The target is a bacterial excisionase, or possibly one domain of it, from a family of proteins that help cut integrated DNA out of a chromosome.

Target sequence: MTTERWASVEDVARHLGVAKDSVYRWIETRSLPAHKIRRLWKFQLSEVDEWVRAGGADAHDGAAKGGPR

The binder is a 124-residue nanobody, which starts as: QVQLVESGGGLVQPGGSLRLSCAASGFTFSFPDMGWFRQDPGKEREFVAALEWSSGSTAYADSVKGRFTISRDNAKNTLYLQMNNPKPEDTAVYYCARLFYDSESLTDFKPLYWGQGTQVTVSS

A model of the two together, with the target as the first chain:
Amino acid sequence: MTTERWASVEDVARHLGVAKDSVYRWIETRSLPAHKIRRLWKFQLSEVDEWVRAGGADAHDGAAKGGPR
Amino acid sequence: QVQLVESGGGLVQPGGSLRLSCAASGFTFSFPDMGWFRQDPGKEREFVAALEWSSGSTAYADSVKGRFTISRDNAKNTLYLQMNNPKPEDTAVYYCARLFYDSESLTDFKPLYWGQGTQVTVSS
């Protein structure tokens, strides 16, 4: 497994095509995989992509779990 | 379902003291950075104090430095604001907020979740 670079909130927002505020909200509301380093949030884009594939960004309060793709 | 619930507001005399509490729940992480803000009717919410949970670092608005103290009880997931020597100009609705940061500056925060507020009235 390769060691990937830590992505910032801005990198994730650009990667997903959404506003930074959406990324922050999804940390709390949709369990976007995030890692806190001091006061900044950092991400592994591989984890974010898995979360997207599991329907996390399209979920409405936990609707995405277990759904077919 | 992030929930922030402020309590402890009320009437206080100048020179007295009051402690506000903010009960926090529904966060998916164990390290919520938090802050206190206040608002007069018809005005923007004003920063009062911030606390970075992991380091315990704090920042205060100049108008409250030396009088107010932000703190946290990790076991109860509760944020506090100790208000000593309150002045009539401290009269406001006080809100706690979940903070996110765009930089290493403790005052460069983005508040994203708010409580309902608790009224503090300092008699004149």

The site on the target spans a helical stretch (Lys20, Asp21, Tyr24, Arg25, Ile27, Glu28, Thr29), strand residues Lys36, Leu40 and Trp41, and a loop bearing Arg38 and Arg39. Numbering is sequential along each chain and follows no antibody scheme. Every structure and binding effect described here is computed, and none has been measured. Each candidate makes one substitution in the current lead, initially the starting nanobody.

We begin with E104T in CDR3. The binder's Glu104 forms salt bridges with the target's Arg38 and Arg39, hydrogen-bonds to Arg39 through the backbone and packs against Leu40. With E104T in place, the binder is predicted to underperform the current lead. The variant cannot be placed reliably, but a short, neutral threonine presumably cannot satisfy two arginines.

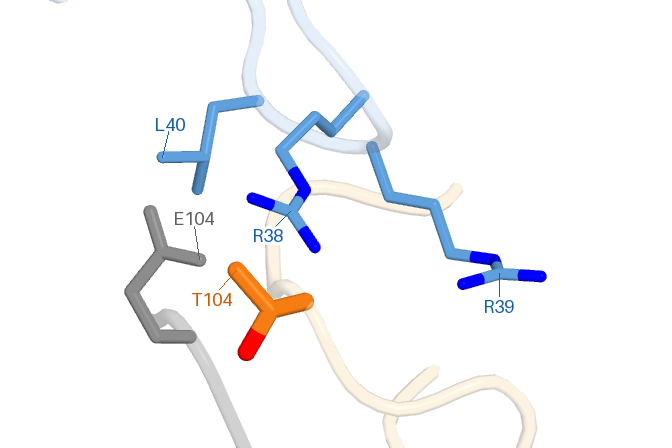
E104T beside the target's Arg38, Arg39 and Leu40, with the old side chain gray, the new one orange and target residues blue. Each close-up shows one of several predicted models, with close polar atoms joined by dashes; the text goes by what most predictions agree on, which may be fewer bonds.

F27H changes a CDR1 phenylalanine that only grazes the target's Glu28. The computed call is that binding is flat. Histidine grazes the same residue, so this position probably contributes little.

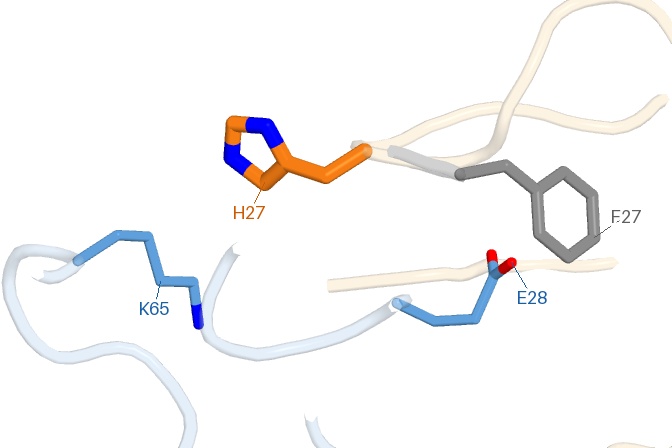
F27H with the target's Glu28 and Lys65, the old binder overlaid on the new pose.

E52W replaces a CDR2 glutamate that packs against the target's Arg39, pairs with its charge and hydrogen-bonds to its backbone. Predicted affinity stands below that of the current lead. No trustworthy pose emerges; lost charge and added bulk are both plausible causes.

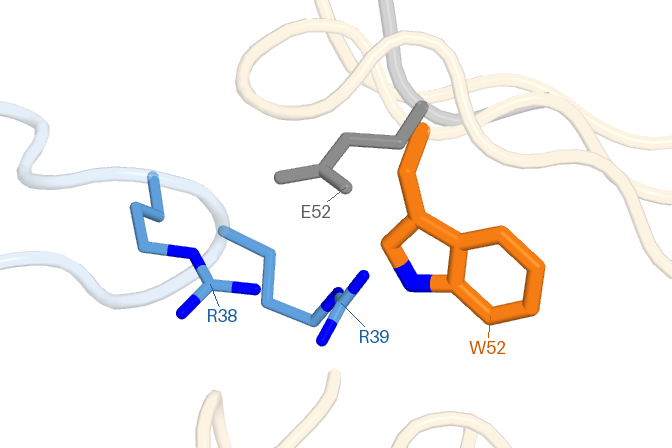
E52W with the target's Arg38 and Arg39, the variant overlaid on the earlier pose.

In CDR3, D102P removes an aspartate that makes a salt bridge to the target's Lys20 and a hydrogen bond to Tyr24. On this prediction, binding would be no different. Proline can make neither side-chain bond, which hints that they are dispensable, though the pose is too uncertain to inspect.

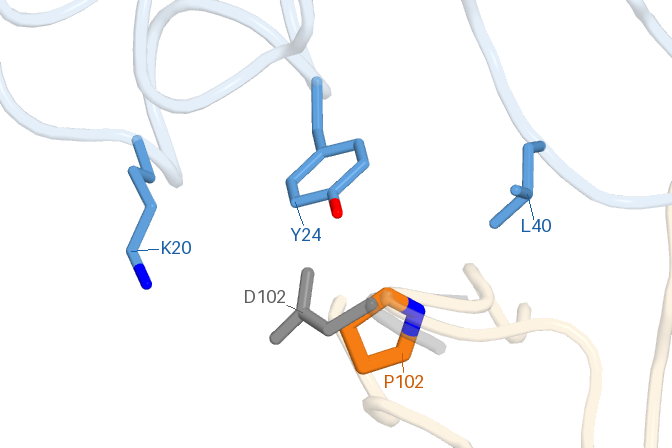
D102P near the target's Lys20, Tyr24 and Leu40.

D102K reverses the charge of that same aspartate, the partner of the target's Lys20 and Tyr24. Modelled binding stays level. Lysine only brushes the target's Tyr24 and Leu40, and the binder's Tyr101 loses its backbone hydrogen bond to Tyr24. Evidently this position can do without an acid.

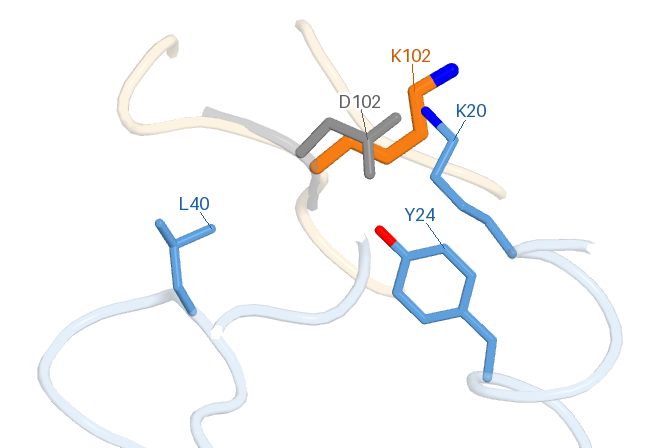
D102K near the target's Lys20, Tyr24 and Leu40.

Y101E alters that neighboring tyrosine, which also packs against the target's Arg39. The predicted result is a loss relative to the current lead, and the binding geometry is unresolved. An acid near arginine sounds attractive, but the ring's packing may matter more, and this loop already carries several acids.

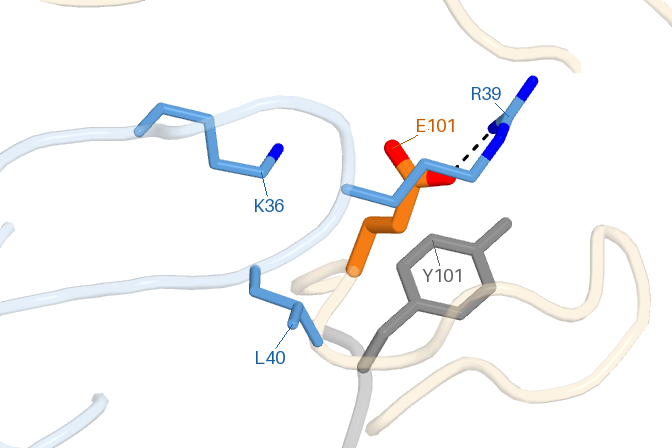
Y101E near the target's Lys36, Arg39 and Leu40.

S103Y enlarges a CDR3 serine that lightly touches the target's Arg39 and Leu40. The modelled binder appears to bind less well than the current lead. Without a dependable pose, crowding is only a guess, but a lightly used position need not have room for a ring.

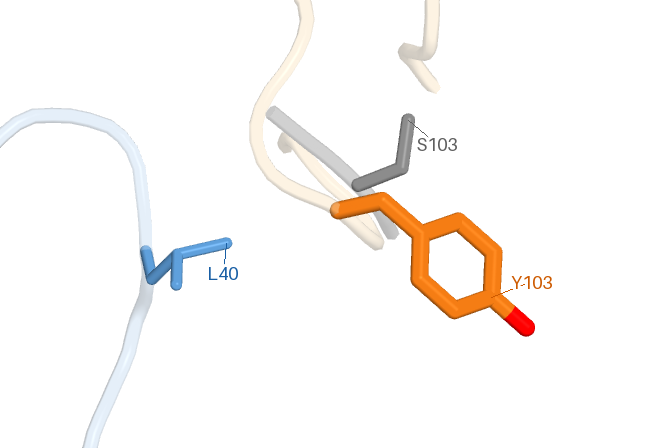
S103Y beside the target's Leu40.

Y113N, at the end of CDR3, replaces a tyrosine resting on the target's Glu28. The prediction here is that binding is down. The complex is poorly defined, though small, polar asparagine would likely cover less of the target's helix.

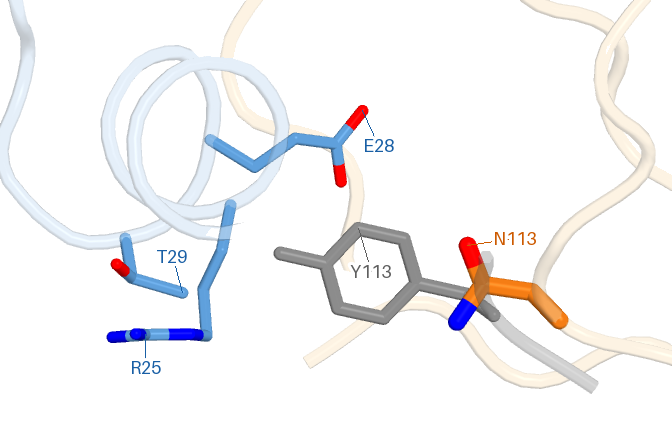
Y113N near the target's Arg25, Glu28 and Thr29.

F27G strips the side chain from the phenylalanine that skims the target's Glu28. Computed affinity stands level with that of the current lead. Glycine keeps a faint contact, while the binder's Phe100 stops packing on Glu28. As with histidine, the side chain here seems to matter little.

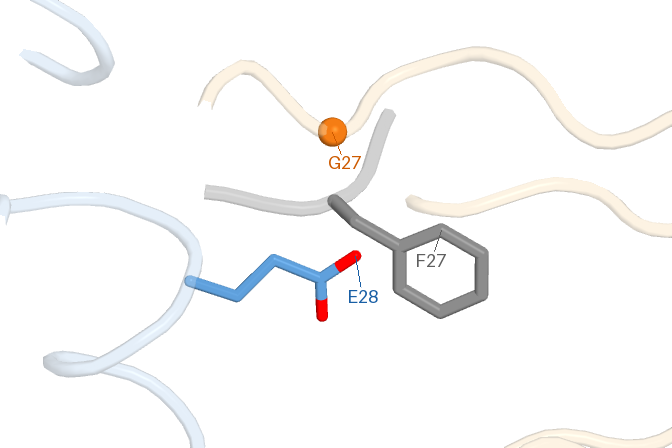
F27G with the target's Glu28, the old binder overlaid on the new pose.

D33S changes the CDR1 aspartate that forms a salt bridge with the target's Lys36. On this prediction, binding would be weaker. The model settles on no clear arrangement, and the missing charge pair is the simplest explanation.

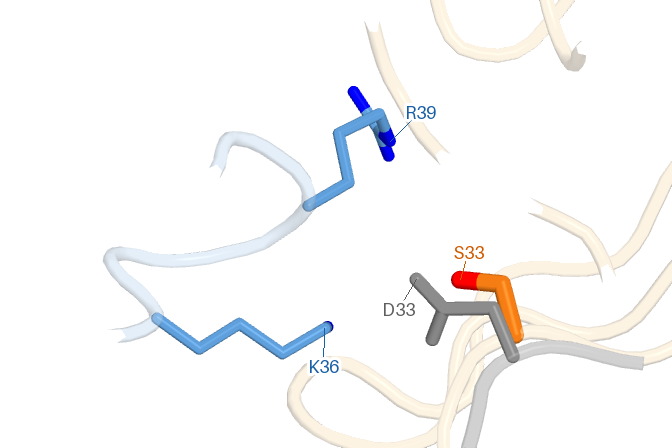
D33S with the target's Lys36 and Arg39, the variant overlaid on the earlier pose.

R98A removes a CDR3 arginine paired with the target's Glu28. Predicted binding holds steady. Alanine makes no lasting contact, and the interface shifts. The binder's Thr28 gains a hydrogen bond to the target's Glu28, Phe29 trades the target's Trp41 for Ser31, and Ser30 meets the target's Lys36. Meanwhile the binder's Phe100 and Glu104 lose packing on Glu28 and Leu40, respectively. These gains and losses may cancel.

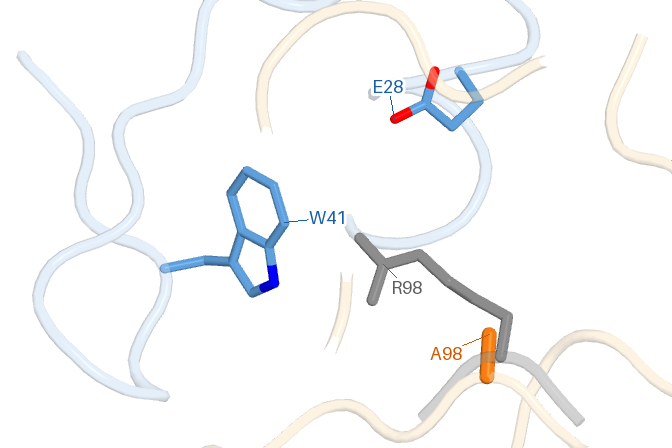
R98A near the target's Glu28 and Trp41.

D102E lengthens by one carbon the aspartate bonded to the target's Lys20 and Tyr24. The computed result is a gain, and this candidate becomes the current lead. Glutamate keeps both bonds but approaches the like-charged target Glu10. The binder also loses Glu52's hydrogen bond to the Arg39 backbone, Tyr101's to Tyr24, and Glu104's packing on Leu40. Extra reach might ease the geometry, but the contacts do not explain the gain, especially since proline and lysine were tolerated.

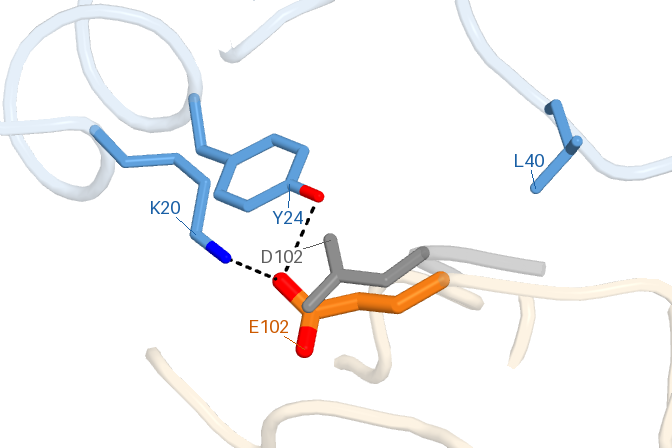
D102E near the target's Lys20, Tyr24 and Leu40.

F31Y adds a hydroxyl to a CDR1 residue with no persistent target contact. The binder is predicted to match the current lead. Tyrosine finds no partner either, which probably explains the indifference.

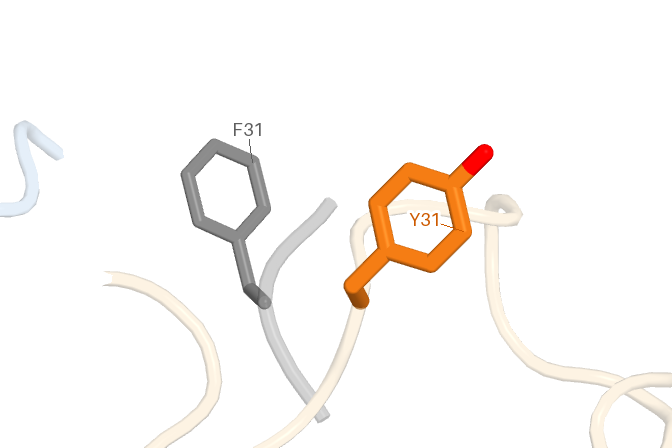
F31Y, with the old binder overlaid on the new pose and no target residue close enough to draw.

Y113K replaces a tyrosine that, in the current lead, packs on the target's Arg25 and Glu28 and hydrogen-bonds to the Arg25 backbone. The computed call is no change in binding. Lysine makes no stable contact; the binder's Arg98 gains packing on Glu28, while its Leu112 loses packing on Arg25. These contacts leave unclear why lysine is tolerated when asparagine, in the starting design, was not.

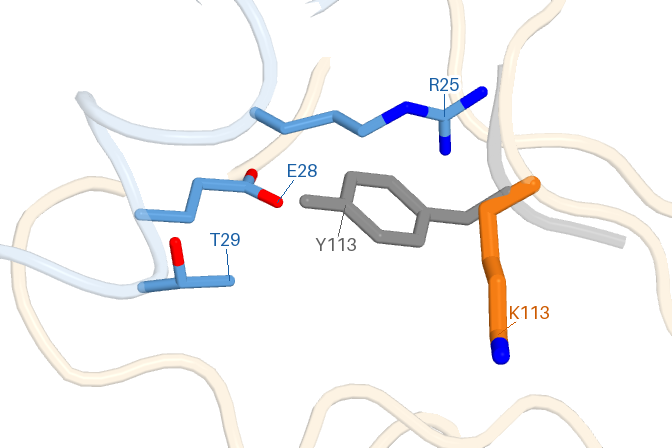
Y113K near the target's Arg25, Glu28 and Thr29.

Y113F keeps that ring, which lies on the target's Arg25 and Glu28, and removes its hydroxyl. Predicted affinity stands above that of the current lead, so Phe113 is carried forward with Glu102. The hydrogen bond disappears, but packing extends to the target's Thr29. Without a hydroxyl to accommodate, the ring may sit more snugly on the helix.

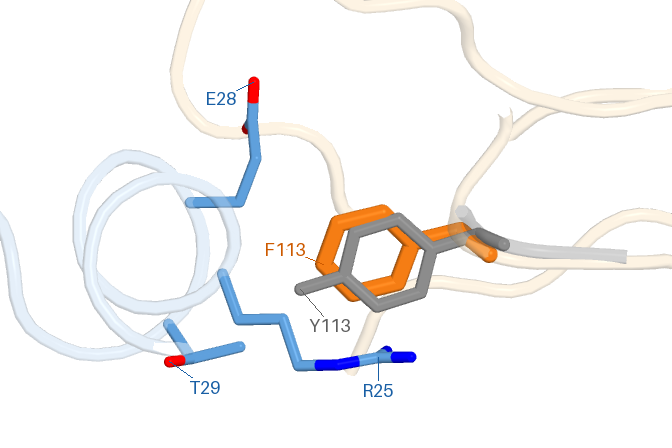
Y113F near the target's Arg25, Glu28 and Thr29.

F31Y is now tried on this updated lead, where the binder's Phe31 still lacks a steady contact. On this prediction, binding would be unchanged. Tyrosine again stays unengaged, suggesting that the position lies outside the working interface.

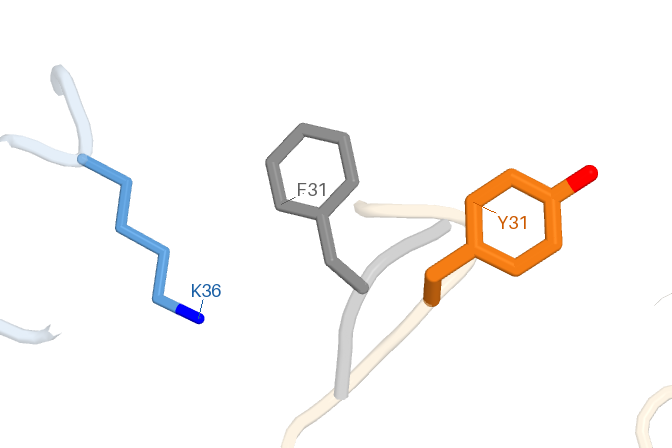
F31Y near the target's Lys36.

K110Y replaces a CDR3 lysine that packs on the target's Asp21 and Tyr24 and forms a salt bridge with Asp21. Modelled binding rises, and Tyr110 joins the current lead. It keeps both packing contacts, adds the target's Lys20 and hydrogen-bonds to Asp21, while the binder's Arg98 gains packing on Glu28. A broad ring with a polar tip likely suits this patch better than a flexible positive charge beside Lys20.

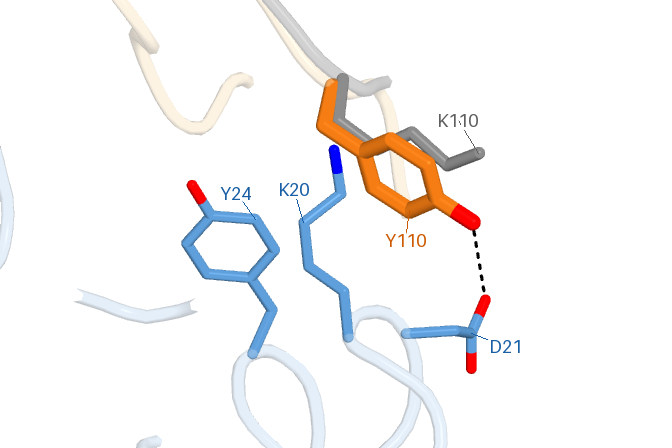
K110Y near the target's Lys20, Asp21 and Tyr24.

Y110G removes that tyrosine's side chain from its seat on the target's Lys20, Asp21 and Tyr24. The predicted result is a large loss relative to the current lead. No convincing pose is found. Glycine offers none of the side-chain packing that lysine or tyrosine supplies, and it may also loosen the loop.

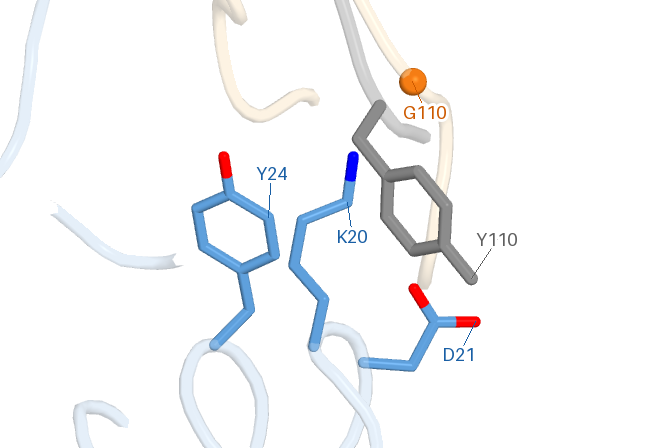
Y110G near the target's Lys20, Asp21 and Tyr24.

D33N swaps the aspartate paired with the target's Lys36 for its neutral amide. The binder is predicted to fall far short of the current lead. Its placement is uncertain, but asparagine preserves size while removing charge, so this result and D33S together point to the salt bridge.

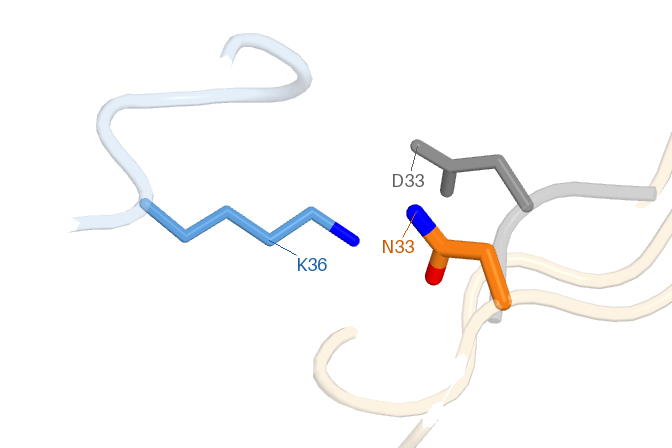
D33N beside the target's Lys36.

The best design overall carries D102E, Y113F and K110Y. It is predicted to bind far better than the starting nanobody, with moderate confidence in the modelled interface.

Final sequence: QVQLVESGGGLVQPGGSLRLSCAASGFTFSFPDMGWFRQDPGKEREFVAALEWSSGSTAYADSVKGRFTISRDNAKNTLYLQMNNPKPEDTAVYYCARLFYESESLTDFYPLFWGQGTQVTVSS

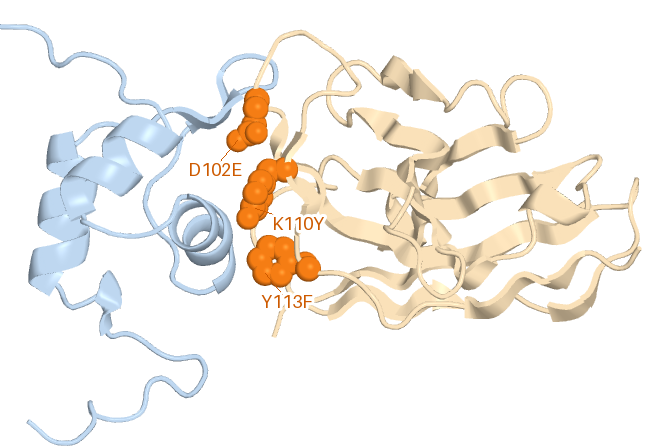
The whole final complex, with the target pale blue, the binder pale orange and side chains that differ from the start as orange spheres.

The predictions favor a binder that meets this target's basic strand and loop with acids: Asp33 for the target's Lys36, Glu52 for Arg39, and Glu104 for Arg38 and Arg39. Along the target's helix they favor rings, with Tyr110 over Lys20, Asp21 and Tyr24, and Phe113 over Arg25, Glu28 and Thr29. Glutamate does best of the residues tried at binder position 102, and Tyr101 is worth keeping against the target's Arg39. The binder's Phe29, Phe100, Leu106 and Leu112 add packing, though none was varied, while positions 27, 31 and 98 tolerate the changes tried. The predictions argue against neutralizing binder positions 33, 52 or 104, and against glutamate at 101, a bulky ring at 103, glycine at 110 or asparagine at 113.